# Mutating an antibody against V-type ATP synthase subunit F

The surface this antibody covers, on V-type ATP synthase subunit F from Bacillota, is a short, largely hydrophobic strand flanked by helices bearing lysine and arginine. The binder is an Fv, a pair of heavy and light variable domains.

Target sequence: MYKIGVIGDRESVLGFKAIGLDVFPCSRSEDAEKVLHRLAKEGYAIIYITEVLASEMIEDIDRYKEEMIPAVITIPGKEGSTGEGMRSVSKAVERAVGADILFGGENR

Starting antibody: VH: EVQLVQSGGGLVKPGGSLRLSCAASGITLSDYAMSWVRQAPGKGLEWVSVIYADGSTYYADSVKGRFTISRDNSKNTLYLQMNSLRAEDTAVYYCARMPFGSITNTDLHYWGQGTLVTVSS VL: DIQMTQSPSSLSASVGDRVTITCRASQSDSLSVNWYQQKPGKAPKLLIYAEDFLNSGVPSRFSGSGSETEFTLTISSLHPDDFATYYCQQEDFNDRSTFGQGTKVEIK

Numbering runs sequentially along each chain, without an antibody scheme. At the start, the CDR-H3 loop lies against the target strand at Val23, Phe24 and Pro25 and reaches Leu14 and Lys17 on one helix. CDR-H2 meets the other helix at Arg38, Lys41 and Glu42, while the light chain touches both helices.

All structures and effects on binding here are computed, not measured. Each mutant is built on the best design so far, the baseline, and compared with it.

Mutant 1 is heavy Y52I/G101S. Tyr52 in CDR-H2 hydrogen-bonds to target Arg38 and rests against Arg38, Lys41 and Glu42, while Gly101 in CDR-H3 grazes target Val23 and Phe24. After these mutations, the antibody is predicted to bind more loosely. Ile52 keeps the same neighbors without the hydrogen bond, and Ser101 leans on Phe24. Losing the tyrosine's bond is a plausible cause, though either mutation could be responsible.

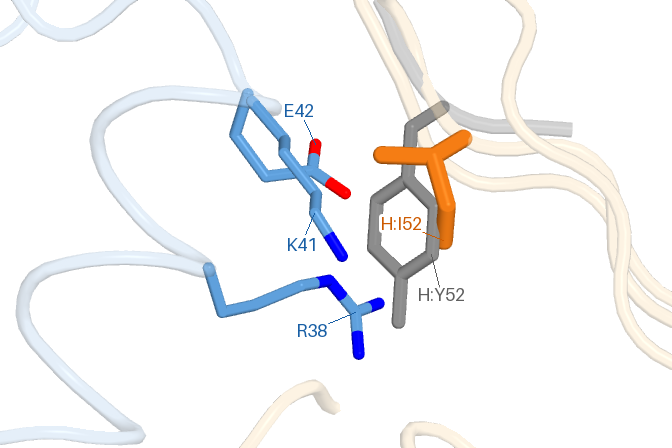
Heavy Y52I, with the old side chain in gray, the new one in orange, and target Arg38, Lys41 and Glu42 in blue. Each close-up shows one of several predicted models, with close polar atoms joined by dashes; a bond that most other predictions lack is treated as absent in the text.

Mutant 2 is heavy D31H/S56E. Asp31 in CDR-H1 makes a backbone hydrogen bond to target Lys3, and Ser56 in CDR-H2 just reaches target Lys41. When evaluated, the pair hurts predicted binding. His31 retains the backbone bond, and Glu56 gains packing and a salt bridge with Lys41. These contacts do not explain the decline, although removing a negative charge near Lys3 may contribute.

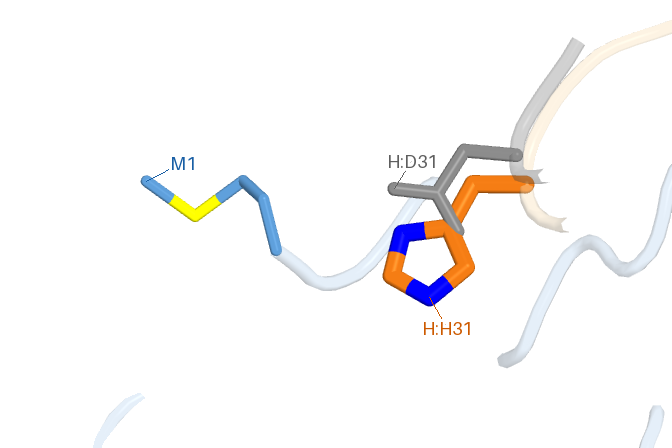
Heavy D31H beside target Met1.

Mutant 3 is heavy M98L/light F93S. Heavy Met98 in CDR-H3 has no lasting target contact, while light Phe93 in CDR-L3 covers target Asp31, Lys34 and Val35. For this mutant, modelled association is favored over the baseline, and both mutations are carried forward. Ser93 touches only Lys34, and light Leu31 now reaches target Asp31 and Lys34. Removing the bulky ring may let the light chain settle against this helix, but an indirect effect of Leu98 is also possible.

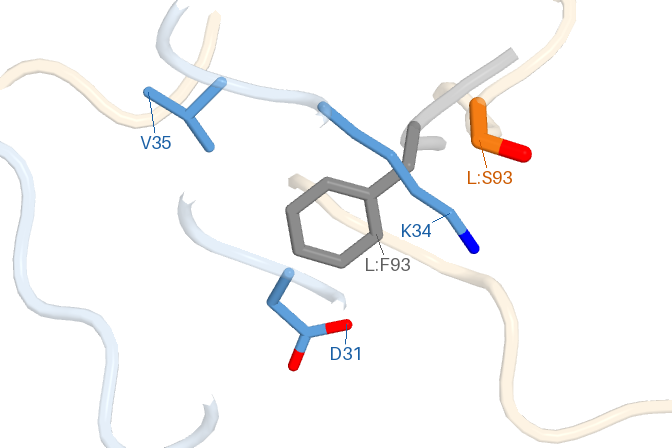
Light F93S with target Asp31, Lys34 and Val35.

Mutant 4 is heavy T104L, at a CDR-H3 threonine that hydrogen-bonds to target Asp22. The prediction is a step back from the baseline. Leu104 only brushes target Lys17. Heavy Phe100 gains target Leu39, but heavy Ser102 loses Phe24, and heavy Ile103 loses Leu14 and its backbone bond to Val23. Leucine has no hydroxyl to offer Asp22, which may unsettle the loop along the strand.

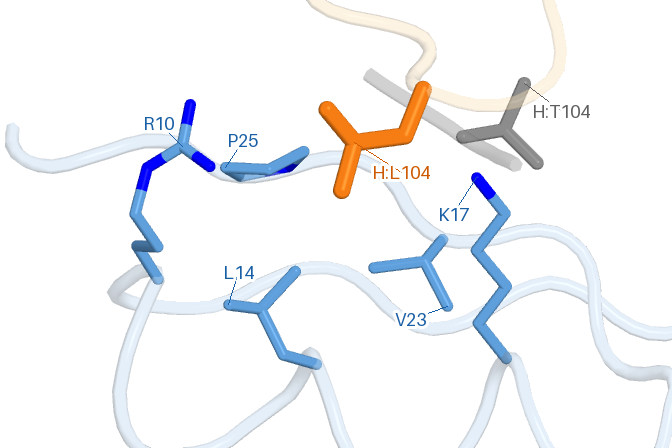
Heavy T104L, with the old binder overlaid on the new pose, near target Leu14, Lys17, Val23 and Pro25.

Mutant 5 is light F53L, in CDR-L2, where the baseline's phenylalanine lies against target Arg10. What it produces is weaker predicted binding. Leu53 has no stable target contact, and light Leu31 loses target Asp31, although heavy Phe100 and light Asp95 gain packing on target Leu39 and Lys41, respectively. A broad aromatic face probably suits the arginine better than the shorter leucine does.

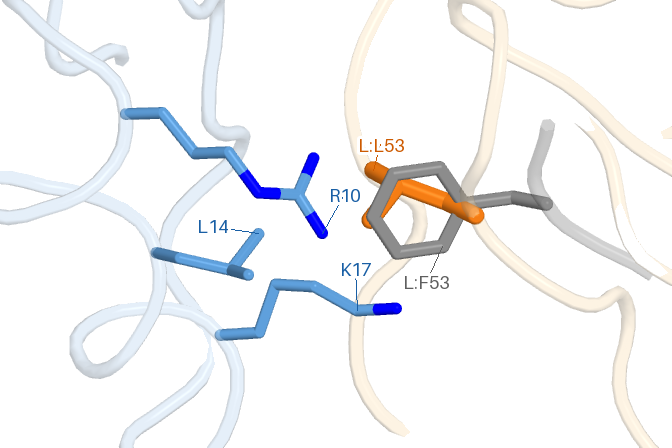
Light F53L with target Arg10, Leu14 and Lys17.

Mutant 6 is heavy D31S, at the aspartate whose backbone bonds to target Lys3. With serine there, the antibody is expected to bind less tightly. The bond survives, but CDR-H3 shifts: the backbone pairing with target Val23 passes from heavy Ile103 to Ser102, and their respective contacts with target Leu14 and Phe24 disappear. Histidine and serine both preserve the Lys3 bond, so the aspartate's charge may be what matters.

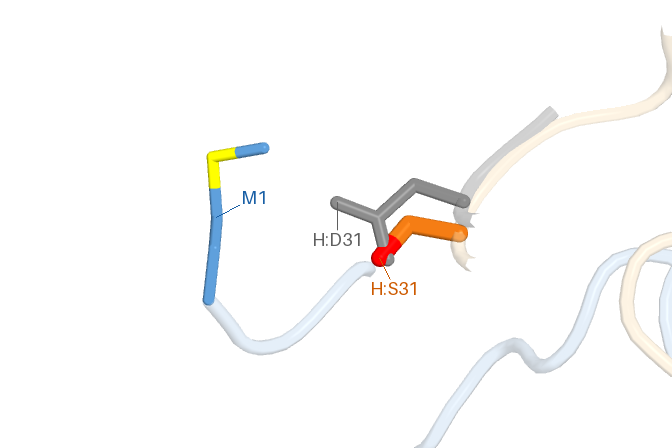
Heavy D31S beside target Met1.

Mutant 7 is heavy Y32W/F100Y. Tyr32 in CDR-H1 skims target Glu42, and Phe100 in CDR-H3 sits against target Phe24 and Arg38. In the computed comparison, the pair harms binding. Trp32 reaches target Met1 and Lys3, while Tyr100 keeps only Arg38. Heavy Ile103 trades packing on target Leu14 for Val23, and heavy Asn105 loses a hydrogen bond to Lys17. The added hydroxyl may fit poorly beside Phe24, though the larger tryptophan could also be at fault.

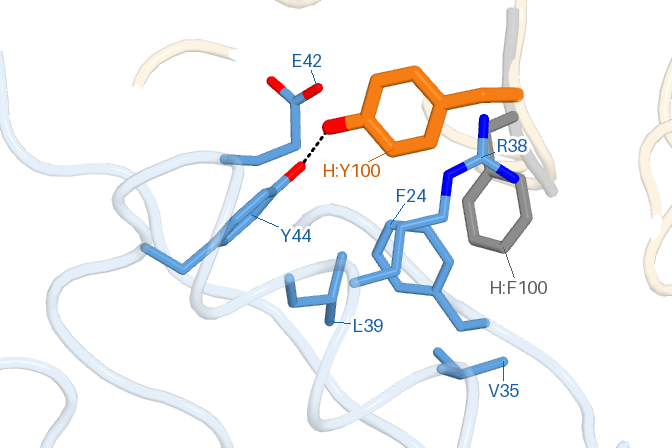
Heavy F100Y among target Phe24, Val35, Arg38, Leu39, Glu42 and Tyr44.

Mutant 8 is heavy Y32N, changing only the tyrosine at the edge of target Glu42. Its predicted association is disfavored relative to the baseline. Asn32 scarcely reaches target Lys3. Packing appears elsewhere, on target Leu21, Val23 and Lys41, but heavy Asn105 again loses a bond to Lys17 and light Leu31 leaves target Asp31. Since both Tyr32 mutants lose that bond, the tyrosine may help position CDR-H3.

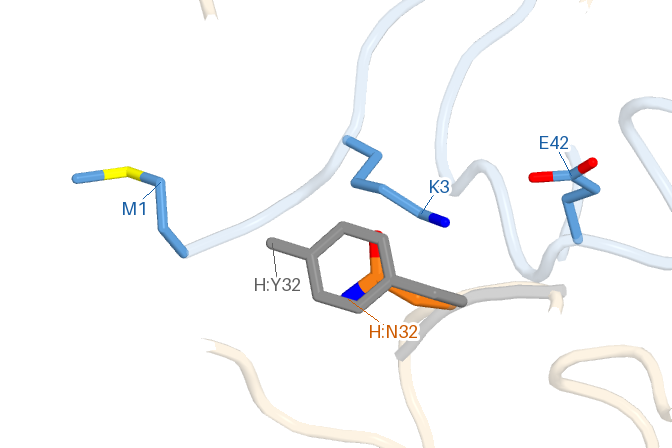
Heavy Y32N with target Met1, Lys3 and Glu42.

Mutant 9 is heavy T104L/light L31M. Thr104 bonds to target Asp22, and Leu31 in CDR-L1 rests on target Asp31 and Lys34. The modelled result is a regression from the baseline. Leu104 takes over the Val23 backbone bond and Pro25 contact from heavy Ile103, while Met31 touches target Lys34 and Val35. Heavy Phe100 gains target Leu39 and Glu42, but heavy Ser102 loses Phe24. The loop seems to slip without its Asp22 bond, and methionine's own effect is unresolved.

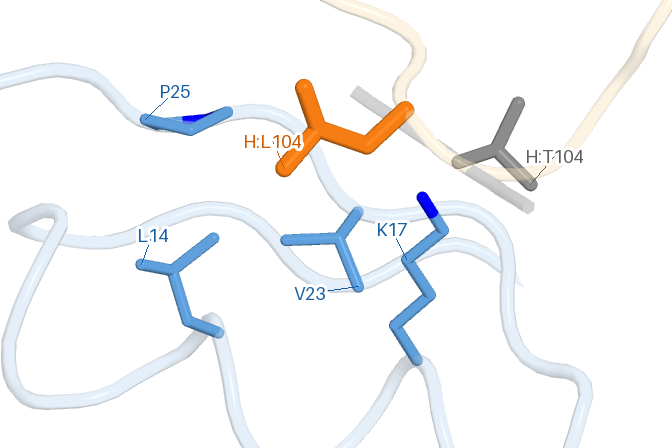
Heavy T104L, with the old binder superimposed on the new pose, beside target Leu14, Lys17, Val23 and Pro25.

Mutant 10 is heavy S102E, at the CDR-H3 serine lying against target Phe24. It yields tighter predicted binding and joins the baseline. Glu102 stays on Phe24, while heavy Phe100 adds target Leu39, Glu42 and Tyr44. Heavy Asn105 gives up a bond to Lys17, and light Leu31 loses target Asp31. Better seating of Phe100 may explain the gain, as may extra negative charge near a basic surface, though no new salt bridge appears.

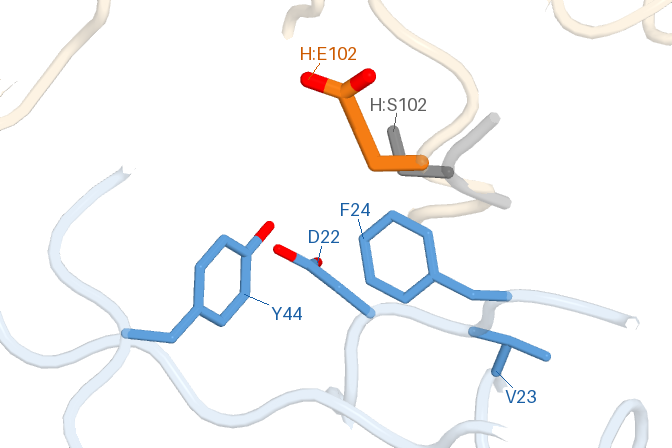
Heavy S102E with target Asp22, Val23, Phe24 and Tyr44.

Mutant 11 is heavy G101F/I103V. Gly101 lightly touches target Val23 and Phe24. Ile103 nestles among target Leu14, Lys17, Val23 and Pro25 and pairs with the Val23 backbone. After these mutations, the antibody is predicted to bind far more loosely. Phe101 reaches target Phe24, Val35 and Arg38, and both chains add polar contacts to Arg38. However, Val103 retains only a glancing contact with Val23, and heavy Phe100 loses Tyr44. The new ring may lever the loop off the strand, valine may be too short, or both.

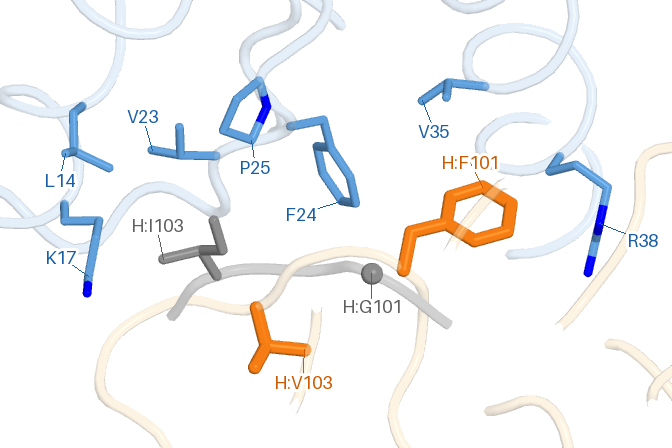
Heavy G101F/I103V with target Leu14, Lys17, Val23, Phe24, Pro25, Val35 and Arg38.

Mutant 12 is light L31A, at a leucine that now lies against target Lys34 and Arg38. On evaluation, it reduces predicted binding. Ala31 makes no persistent target contact. Lysine and arginine have long hydrocarbon stems beneath their charges, and a methyl group is probably too small to cover them.

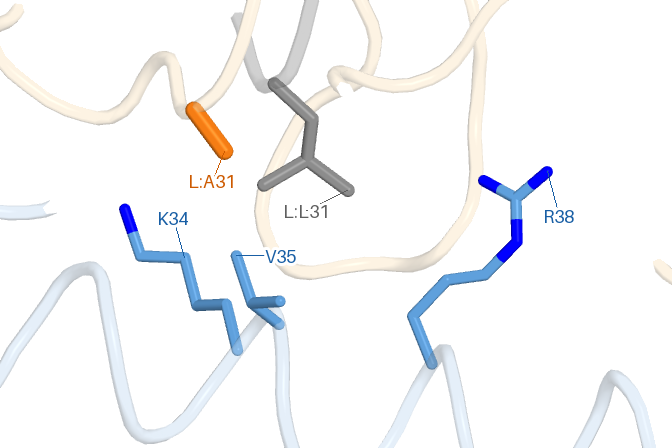
Light L31A with target Lys34, Val35 and Arg38.

Mutant 13 is heavy A53V/light V33L. Ala53 in CDR-H2 pairs with the backbone of target Lys41 and touches Glu42, while Val33 in CDR-L1 has no regular target contact. Computed association is favored over the baseline, so both mutations are kept. Val53 preserves alanine's contacts and extends to target Gly43, while Leu33 stays off the target. Valine plausibly fills space at the helix end, although Leu33 could help by shaping its loop.

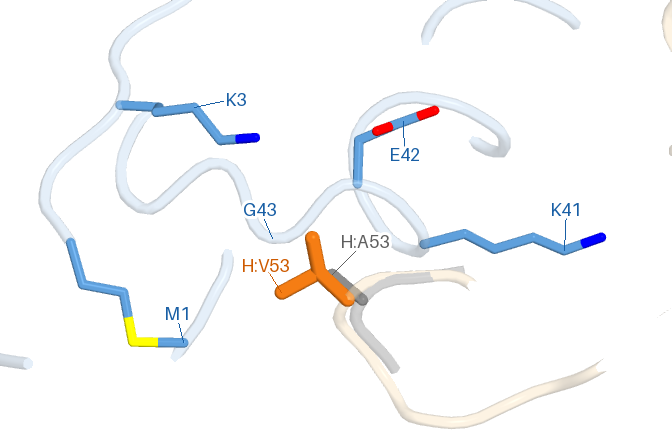
Heavy A53V with target Met1, Lys3, Lys41, Glu42 and Gly43.

Mutant 14 is heavy T104L/light S93F. Thr104 bonds to target Asp22, and Ser93, which reverts to its starting identity, touches target Lys34. The prediction is a large regression from the baseline. Leu104 rests on Asp22 without bonding to it and makes a backbone bond to target Lys17, while Phe93 reaches only Lys34. Heavy Asn105 exchanges its bond to the Lys17 backbone for contact with Gly20, heavy Phe100 loses Tyr44, and heavy Glu102 loses Asp22. The missing hydroxyl probably matters again, and the restored ring may add to the cost.

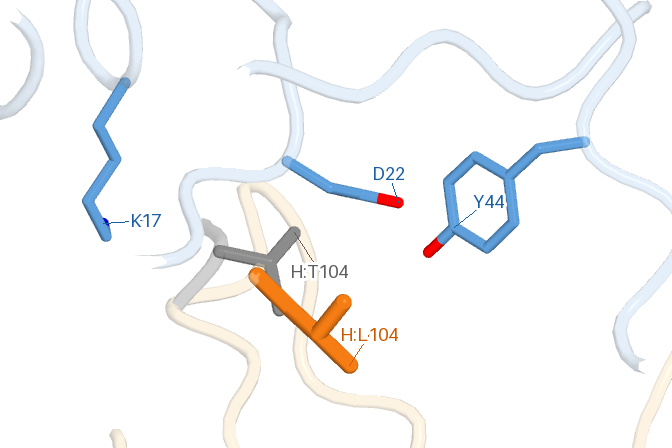
Heavy T104L with target Lys17, Asp22 and Tyr44.

Mutant 15 is heavy T106S/light N55Q, in CDR-H3 and CDR-L2, where neither residue consistently meets the target. What the pair produces is essentially unaltered predicted binding, and the baseline stands. Neither replacement engages the target, which probably explains why these conservative changes are tolerated.

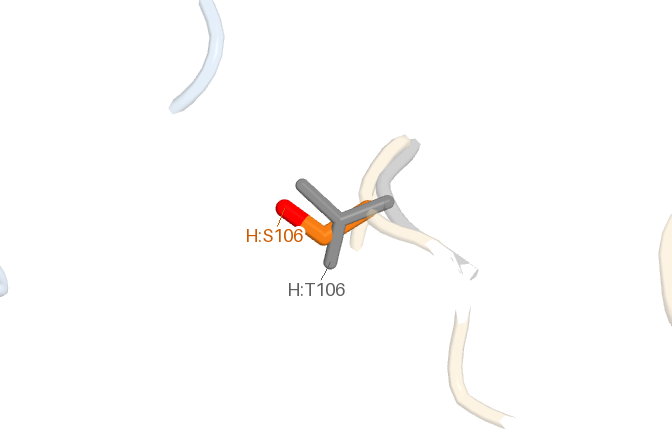
Heavy T106S, with no target residue close enough to draw.

The best design is mutant 13, carrying heavy A53V/M98L/S102E and light V33L/F93S. It is predicted to bind far better than the starting antibody, and its interface is modelled with confidence.

Final antibody: VH: EVQLVQSGGGLVKPGGSLRLSCAASGITLSDYAMSWVRQAPGKGLEWVSVIYVDGSTYYADSVKGRFTISRDNSKNTLYLQMNSLRAEDTAVYYCARLPFGEITNTDLHYWGQGTLVTVSS VL: DIQMTQSPSSLSASVGDRVTITCRASQSDSLSLNWYQQKPGKAPKLLIYAEDFLNSGVPSRFSGSGSETEFTLTISSLHPDDFATYYCQQEDSNDRSTFGQGTKVEIK

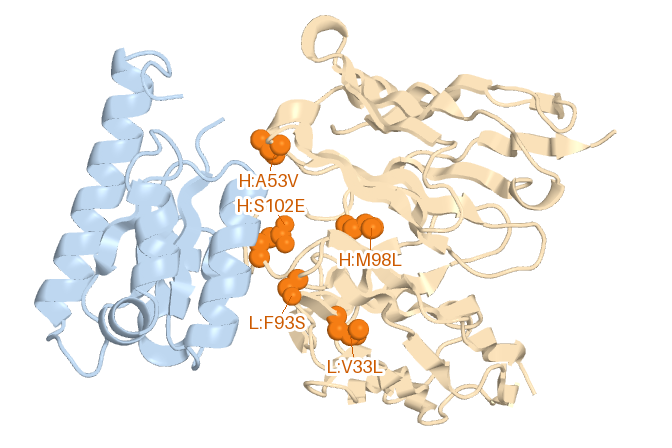
The final complex, with the target in pale blue, the antibody in pale orange and side chains that differ from the start as orange spheres.

The predictions favor a CDR-H3 that stays aligned with the target strand. That means a phenylalanine at heavy 100 among target Phe24, Leu39 and Tyr44, an isoleucine at heavy 103 against Val23 and Pro25, and a hydroxyl at heavy 104 for Asp22. Glutamate is preferred to serine at heavy 102, and glycine remains the safest choice at heavy 101.

On the helices, the favored design both covers the basic side chains and pairs their charges. Heavy Tyr52, light Leu31 and light Phe53 supply aromatic or large aliphatic surfaces, while light Asp29, Glu91 and Asp95 form salt bridges with target Lys34, Arg38 and Lys41, respectively. Heavy Val53 and Asp54 hold the Lys41 backbone. Valine at heavy 53 and a small residue at light 93 look useful, though each arrives with a second mutation.

The predictions argue against leucine at heavy 104, shrinking light Leu31 or Phe53, and replacing heavy Asp31 or Tyr32. They also warn against gaining contacts elsewhere at the expense of CDR-H3's hold on the strand.